# A nanobody against an MmcQ/YjbR family protein

The target was an MmcQ/YjbR family DNA-binding protein from a Chloroflexota bacterium.

Target sequence: MPEFTHDPEMEPVLDNLMAGMPHVTKGKMFGYPGYKVNGKLAVGLFDVGLTAKVGAEKAQEVIGQPGVQAFEPMPGRVWKDWVHIVEDNLDDYAKHRALYEFAVQYVAENG

Starting nanobody, numbered sequentially along the chain: EVQLVESGGGLVQAGGSLRLSCVASGIGANTKYMAWYRQPPGNERDWVATIIRDRAYYADSVKGRFTVSRDNAKNTLYLQMNSLEPEDTATYYCWDLRRKIWGQGTLVTVSS

Modelled complex:
């Protein structure tokens, strides 16, 4: 769907995951709901899942784990600092909480 | 790994109905994040419908005529096409939104 940029059922999931995270503000970037640190997106909705900015080193470490893949928002354009998290069951997104926390800290320190 | 195979295409008169199937197979296969696309002869692939878990979305051109559904036990996605028009003539493809894979397609021809 050309107008379908994210799964709307993921917004409450993201909100619950980010509840209580320090220094985050909910916002939008390019029409995607997400959570920002110092005005910069750390974790957001994308397509049927979530994207998180964790830096290239961390991304390389975790890509390939169940539910964690490279982030390629445009064909042929991999964003090396980011990961794309997609799970079949909504309850499984909580398994990646350490990664969301890492993303918040990473963006706070590195922008 | 995961493969998608469409079937159920064929020749049908305008006003008729067809049901397409898309079987997902392989380790970890499921139909939780799926879409249907179609490619009319000589044209680009157009979005038809998407099913995400238990919600379905449709292009305006097929809304009210097409229904997407699935059978989780069979890892099968369905597209029920009613009130078919000649403009619905296309090769129909299923698409796995999570795994980013296409099926091979099944041809639907609607004659007037």
């Amino acid at each position: 769907m050309p107008e379908f940029t994210h799964d709307p059922e993921m917004e409450p999931v993201l909100d619950n995951l980010m509840a209580g995270m320090p220094h985050v503000t909910k916002g939008k970037m390019f029409g995607y709901p997400g959570y920002k640190v110092n005005g910069k997106l750390a974790v957001g909705l994308f397509d049927v899942g979530l994207t998180a900015k964790v830096g290239a080193e961390k991304a390389q470490e975790v890509i390939g784990q169940p539910g964690v893949q490279a982030f390629e928002p445009m064909p042929g354009r991999v964003w090396k600092d980011w990961v794309h998290i997609v799970e079949d069951n909504l309850d499984d997104y909580a398994k990646h909480r350490a990664l969301y926390e890492f993303a918040v800290q990473y963006v706070a320190e590195n922008g | 790994e995961v493969q998608l195979v469409e079937s159920g295409g064929g020749l049908v008169q305008a006003g008729g109905s067809l049901r397409l199937s898309c079987v997902a197979s392989g380790i970890g296969a499921n139909t939780k994040y799926m879409a249907w696309y179609r490619q009319p002869p000589g044209n680009e692939r157009d979005w038809v419908a998407t099913i995400i878990r238990d919600r379905a979305y449709y292009a305006d051109s097929v809304k009210g005529r097409f229904t997407v559904s699935r059978d989780n036990a069979k890892n099968t996605l369905y597209l029920q096409m009613n009130s078919l028009e000649p403009e619905d003539t296309a090769t129909y493809y299923c698409w796995d939104l999570r795994r980013k894979i296409w099926g091979q397609g099944t041809l639907v021809t609607v004659s007037s």

Every structure and binding outcome here was predicted, and none was measured.

## Binder residues facing target V48, F4 and E9

The first candidate, L97G in CDR3, came out behind the starting design in the prediction. The leucine had rested against the target's V48, and with glycine the complex could not be modelled reliably. Losing a hydrophobic side chain and loosening the loop could both have contributed.

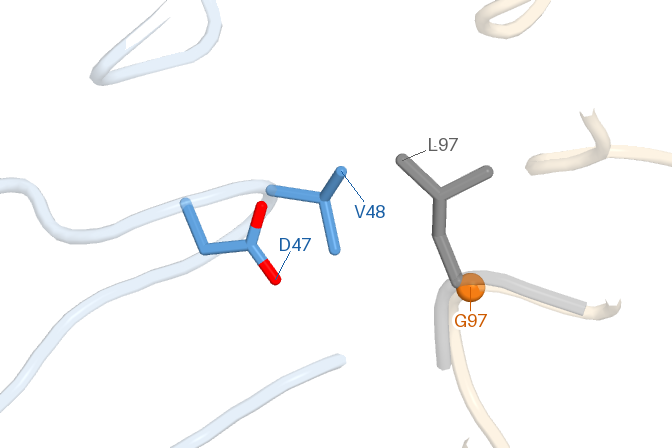
L97G laid onto the earlier design's pose near D47 and V48, with the old side chain gray, the new one orange and target residues blue. The close-ups each come from a single predicted structure, whose polar contacts are dashed; the text goes by what most predictions agree on, which may be fewer bonds.

I52R, in CDR2, was predicted to impair binding. Isoleucine had touched the target's F4 and V48, whereas the arginine candidate had no dependable placement. A long, charged side chain was probably a poor match for those nonpolar neighbors.

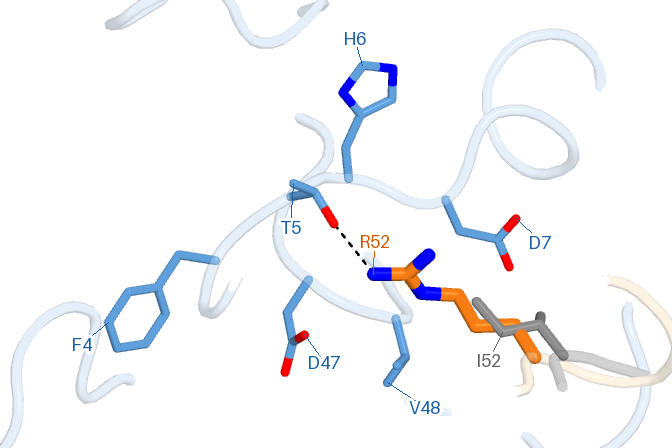
I52R, with target residues including F4, D7 and V48.

Next door, R53Y was computed to be unfavorable. The arginine had formed salt bridges with target D7 and E9 while leaning on L90. Tyrosine could not supply that charge pairing, which may explain why no convincing binding mode emerged.

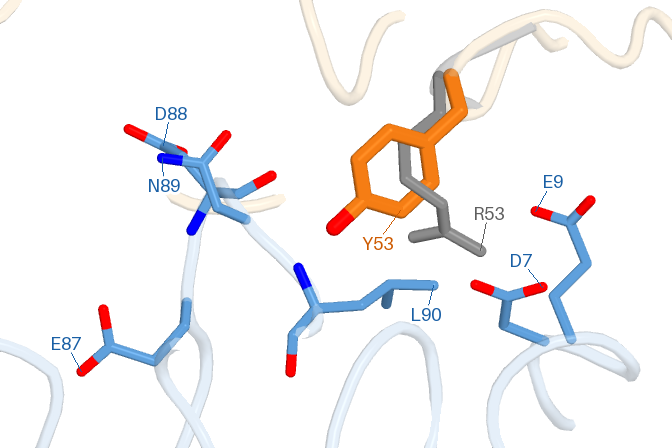
R53Y laid onto the earlier design's pose, near target D7, E9 and L90.

## Around target D88 and D47

K32I, in CDR1, was predicted to improve binding and entered the parent sequence. Lysine had lain against target D88 and hydrogen-bonded to N89; isoleucine kept only the D88 contact. The binder's L97 also reached target F4, while its Y33 lost touch with D88. The lysine's hydrogen bond was apparently dispensable, though the contacts did not clearly explain the gain.

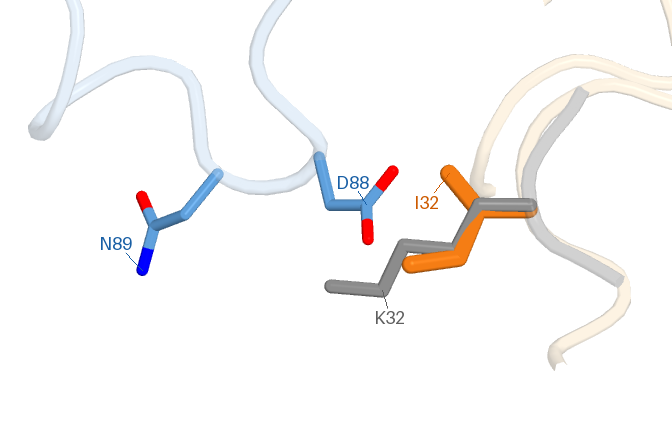
K32I beside target D88 and N89.

The CDR3 substitution R98H came out behind this new parent in the prediction. Arginine had made a salt bridge with target D88 and a hydrogen bond to the backbone of V86. Histidine stayed against V86 and bonded to Q69 through its own backbone, but lost both of arginine's polar interactions, probably because it is shorter and mostly uncharged. The binder's Y33 also stopped resting against target E87.

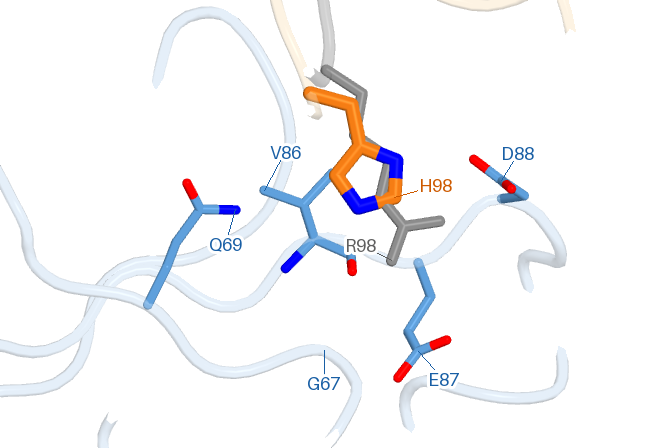
R98H, with target Q69, V86 and D88.

I32E was computed to be unfavorable. Where isoleucine had met target D88, glutamate found no lasting partner, and the nanobody shifted. Binder N30 lost its hydrogen bond to D88, and Y33 lost its hold on target V86 and the E87 backbone, while new contacts formed with target H6, P8 and P75. Repulsion between the glutamate and D88 was a plausible cause.

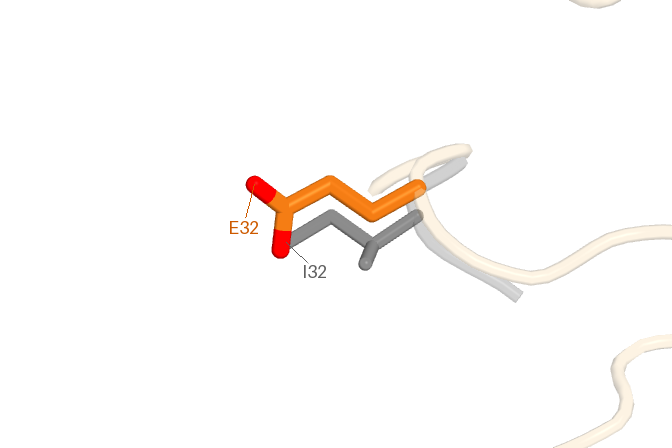
I32E, with the old binder laid onto the new pose and no target residue close enough to draw.

With K100R in CDR3, the candidate came out ahead in the prediction and became the parent sequence. Arginine preserved lysine's salt bridge to target D47 and added contact with F46. Nearby, binder L97 traded target F4 for D47, and the R98 backbone bonded to target Q69. The broad guanidinium group may have offered more surface while keeping the charge.

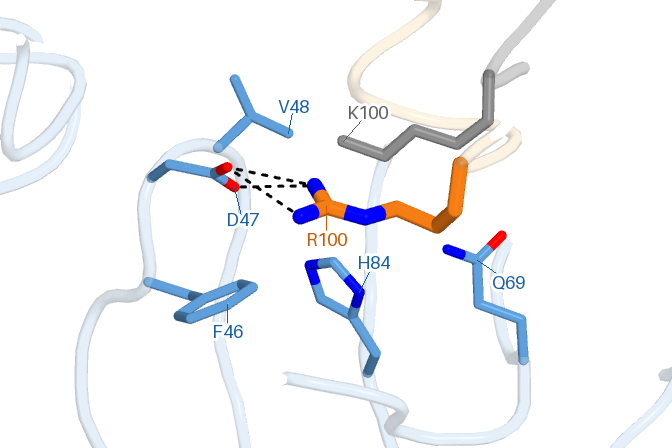
K100R among target F46, D47 and Q69.

## From target P8 across to V86 and D47

Y57W, in CDR2, was predicted to improve binding and was carried forward. Tryptophan lay against target F4 and P8, just as tyrosine had, so the benefit may have come from a larger ring covering the same nonpolar patch. Binder L97 regained F4, and R55 lost its close contact with target E9.

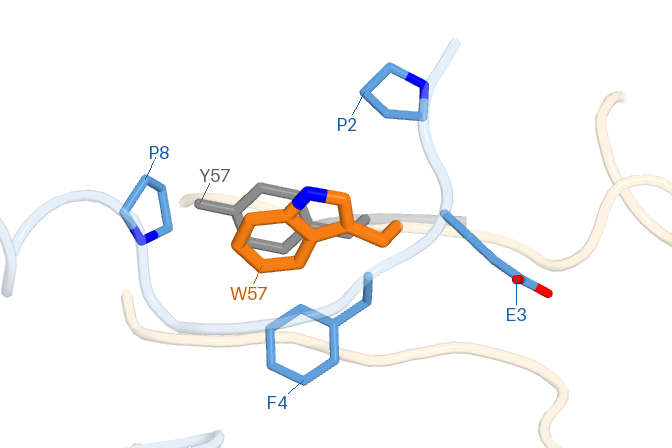
Y57W, with target F4 and P8.

R98H, tried on this updated parent, came out far behind in the prediction. Histidine retained the contact with target V86 and the backbone bond to Q69, but again gave up the D88 salt bridge and the bond to V86's backbone. Binder R53 also packed less against target E9. The same losses in a different background strengthened the case for arginine.

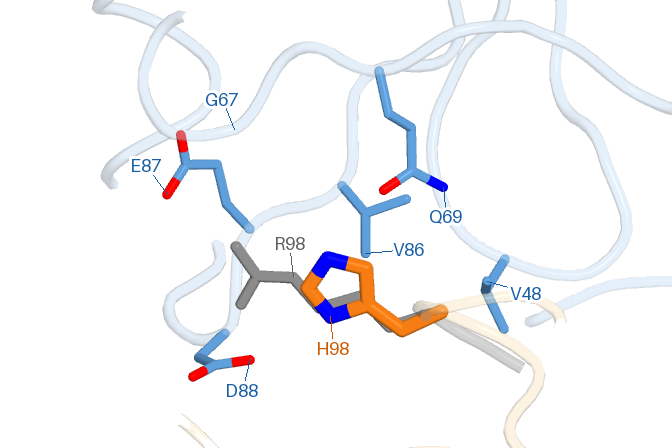
R98H in the updated parent, near target Q69, V86 and D88.

In CDR1, Y33S was computed to be strongly unfavorable. Tyrosine had spanned target V48 and V86 and hydrogen-bonded to the E87 backbone; serine only grazed V48. Binder R53's packing against target E9 went too. Serine has a hydroxyl, but presumably lacked the reach to use it here.

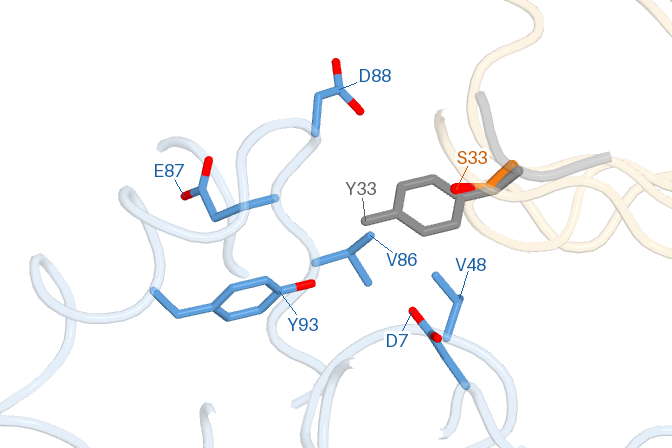
Y33S, with target V48, V86 and E87.

The prediction put R100M far behind the parent sequence. The salt bridge to target D47 disappeared, and methionine settled against E72 instead, while binder L97 came away from target F4 and D47. A long side chain without a positive charge seemed insufficient.

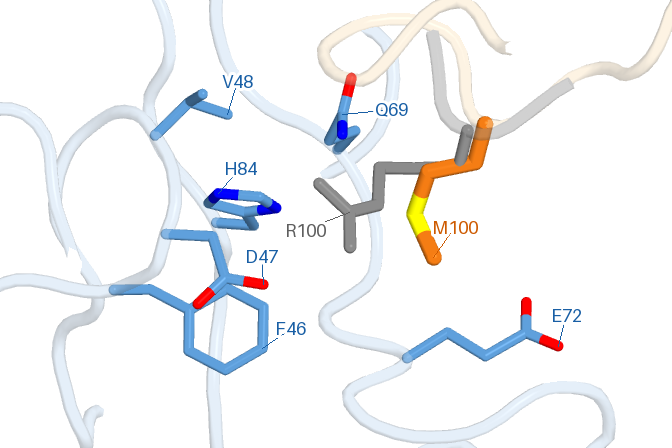
R100M, with target F46, D47 and E72.

## The target's N-terminus and the V86–D88 loop

T50V, in CDR2, was predicted to impair binding severely. Threonine had touched target F4, but valine met M1 instead. Binder W47, I52 and W57 all lost F4 as well, with W47 picking up target M1 and P2, and W57 picking up T5. Valine is nearly threonine's shape, so the hydroxyl may have mattered, although no hydrogen bond from it to the target was seen.

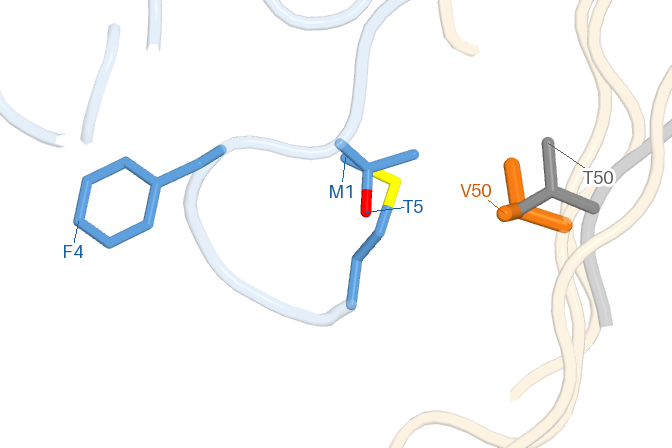
T50V near target M1, F4 and T5.

I52M came out far behind in the prediction. Isoleucine had contacted target F4 and D7; methionine exchanged F4 for H6, and the binder moved. Its Y33 left target V86 and the E87 backbone for D7, and its W47 left F4 for M1. Together with I52R, this suggested that the site preferred a compact, branched hydrophobe to a long, flexible chain.

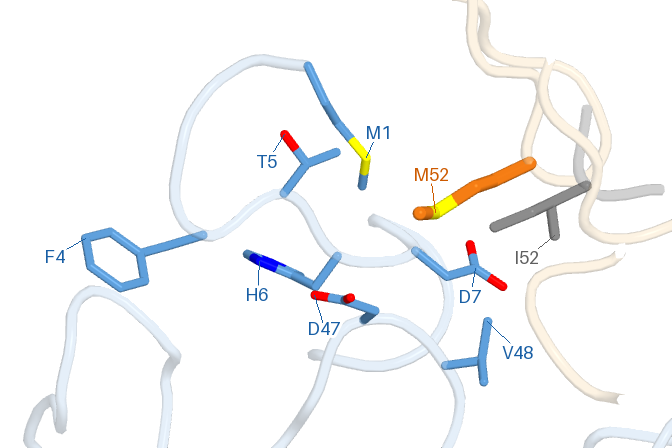
I52M, with target F4, H6 and D7.

The computed effect of Y33T was strongly unfavorable. Threonine kept tyrosine's contact with target V48 but reached neither V86 nor the E87 backbone. Binder N30 lost its bond to target D88, and R53 packed less against E9, although R55 gained contact with E9 and R100 with F46. Like serine, threonine appeared too short to replace the ring and its distant hydroxyl.

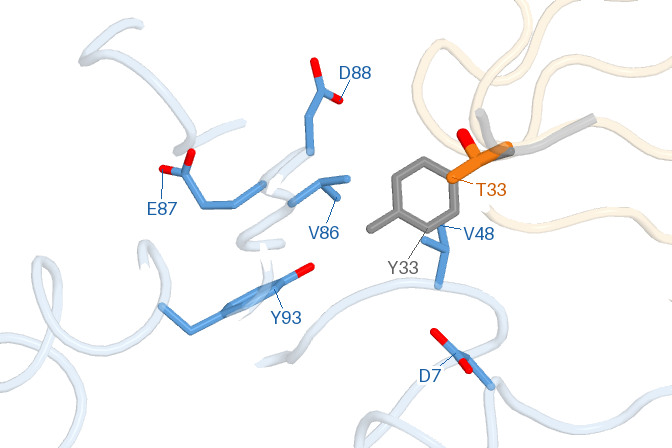
Y33T, with target V48, V86 and E87.

For R98P, the prediction was a large impairment of binding, with no trustworthy model of the complex. Arginine had engaged target Q69, V86 and D88. Proline removed the charge and the side chain's hydrogen-bond donors, and its ring may also have distorted the CDR3 backbone.

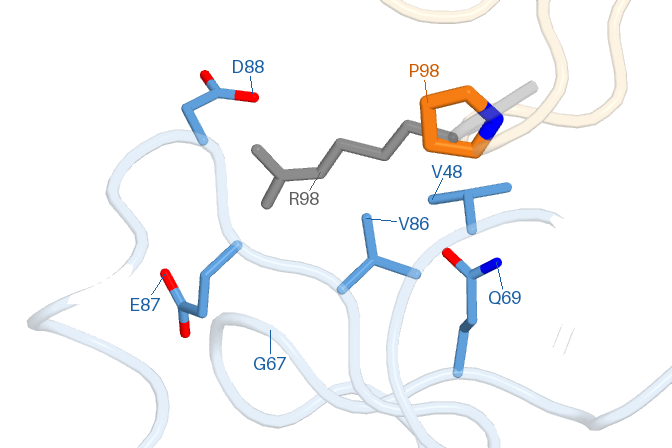
R98P, with target Q69, V86 and D88.

## Target F4 and D47

T50N was computed to be highly unfavorable. Asparagine hydrogen-bonded to target T5 in place of threonine's contact with F4, and binder W47, I52 and W57 again lost F4. New contacts, from W57 to target T5 and from R100 to the target's E72 backbone, did not compensate. Polarity alone evidently could not stand in for threonine.

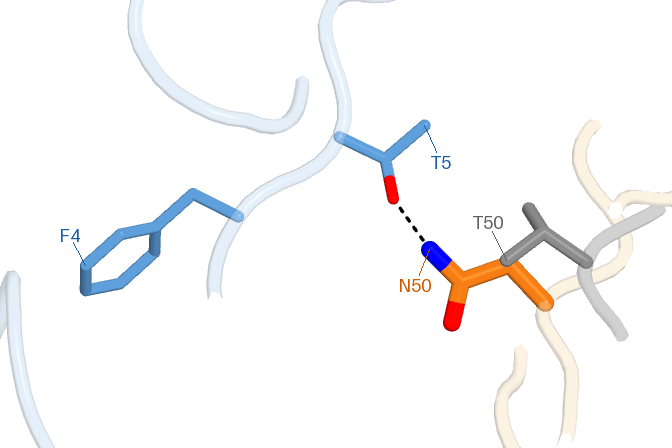
T50N beside target F4 and T5.

T50W left the candidate far behind in the prediction. Tryptophan kept target F4 and extended to H6 and D47, but binder W47 and L97 lost F4, and N30 lost its bond to target D88. W47 gained target P2, and R100 gained F46 and the P73 backbone. The bulky ring seemed to win its contacts at its neighbors' expense.

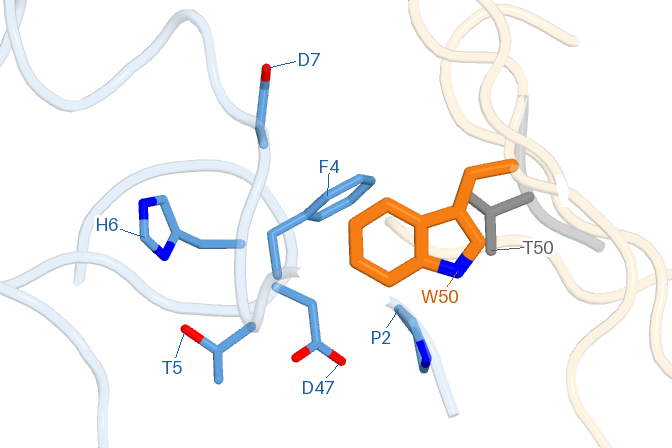
T50W among target F4, H6 and D47.

R100S was predicted to impair binding greatly. Arginine had paired with target D47, and with serine the nanobody could not be placed with confidence. As with methionine, the missing positive charge was a likely cause.

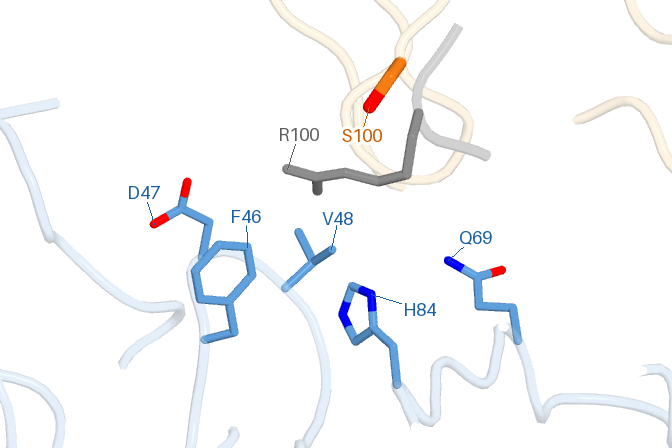
R100S, with target F46 and D47.

T50F was computed to be strongly unfavorable. Phenylalanine touched target F4, as threonine had, but binder W47 moved from F4 to M1, and L97 lost target F4 and D47. Every replacement tried at position 50 had separated W47 from F4, suggesting that threonine let the surrounding side chains share that ring.

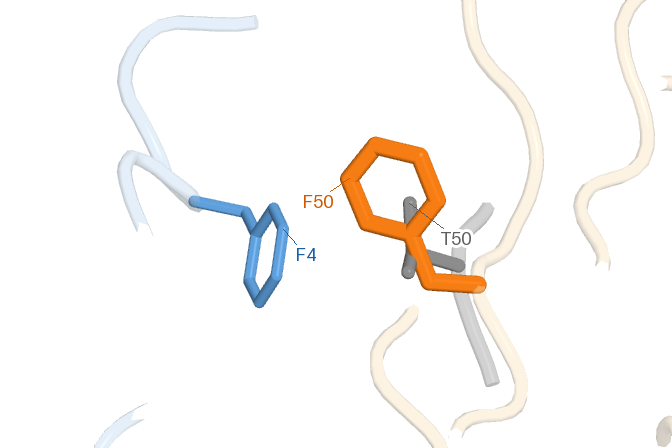
T50F beside target F4.

## The resulting interface

The best design carried K32I, Y57W and K100R. It came out far ahead of the starting nanobody in the prediction, with a confidently modelled interface.

Final sequence: EVQLVESGGGLVQAGGSLRLSCVASGIGANTIYMAWYRQPPGNERDWVATIIRDRAWYADSVKGRFTVSRDNAKNTLYLQMNSLEPEDTATYYCWDLRRRIWGQGTLVTVSS

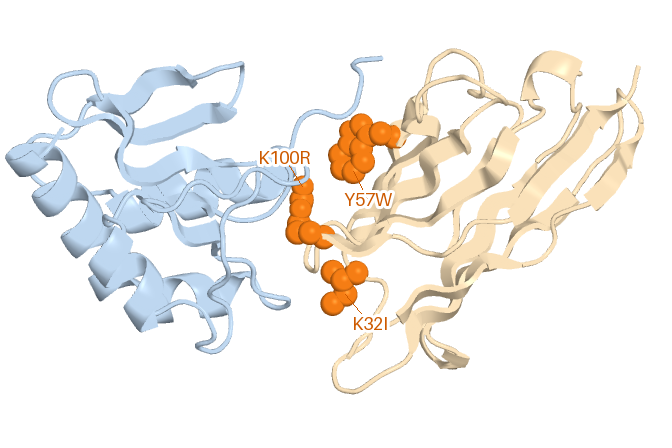
The whole final complex, with the target pale blue, the binder pale orange and side chains that differ from the start as orange spheres.

## What this target wants from a binder

The predictions favored a nonpolar cluster around target F4, formed by the binder's framework W47 with T50, I52, W57 and L97. Position 50 did best as threonine, 52 as isoleucine and 57 as tryptophan, which also covered target P8. Leucine at 97 linked this cluster to target D47 and V48. Binder Y33 supplied the reach to touch target V48 and V86 while bonding to the E87 backbone.

Against the target's acidic residues, the predictions favored arginines: R53 for D7 and E9, R98 for D88, and R100 for D47. Position 32 was the exception, preferring isoleucine to lysine beside D88, which also received a hydrogen bond from binder N30.

The changes to avoid, according to the predictions, were removing those arginines' charges, placing an acid at 32, shrinking 33 or 97, putting a long flexible chain at 52, and replacing T50 with valine, asparagine or a large aromatic. New contacts did not pay off when they came with the loss of the shared grip on target F4 or the bonds to its V86–D88 loop.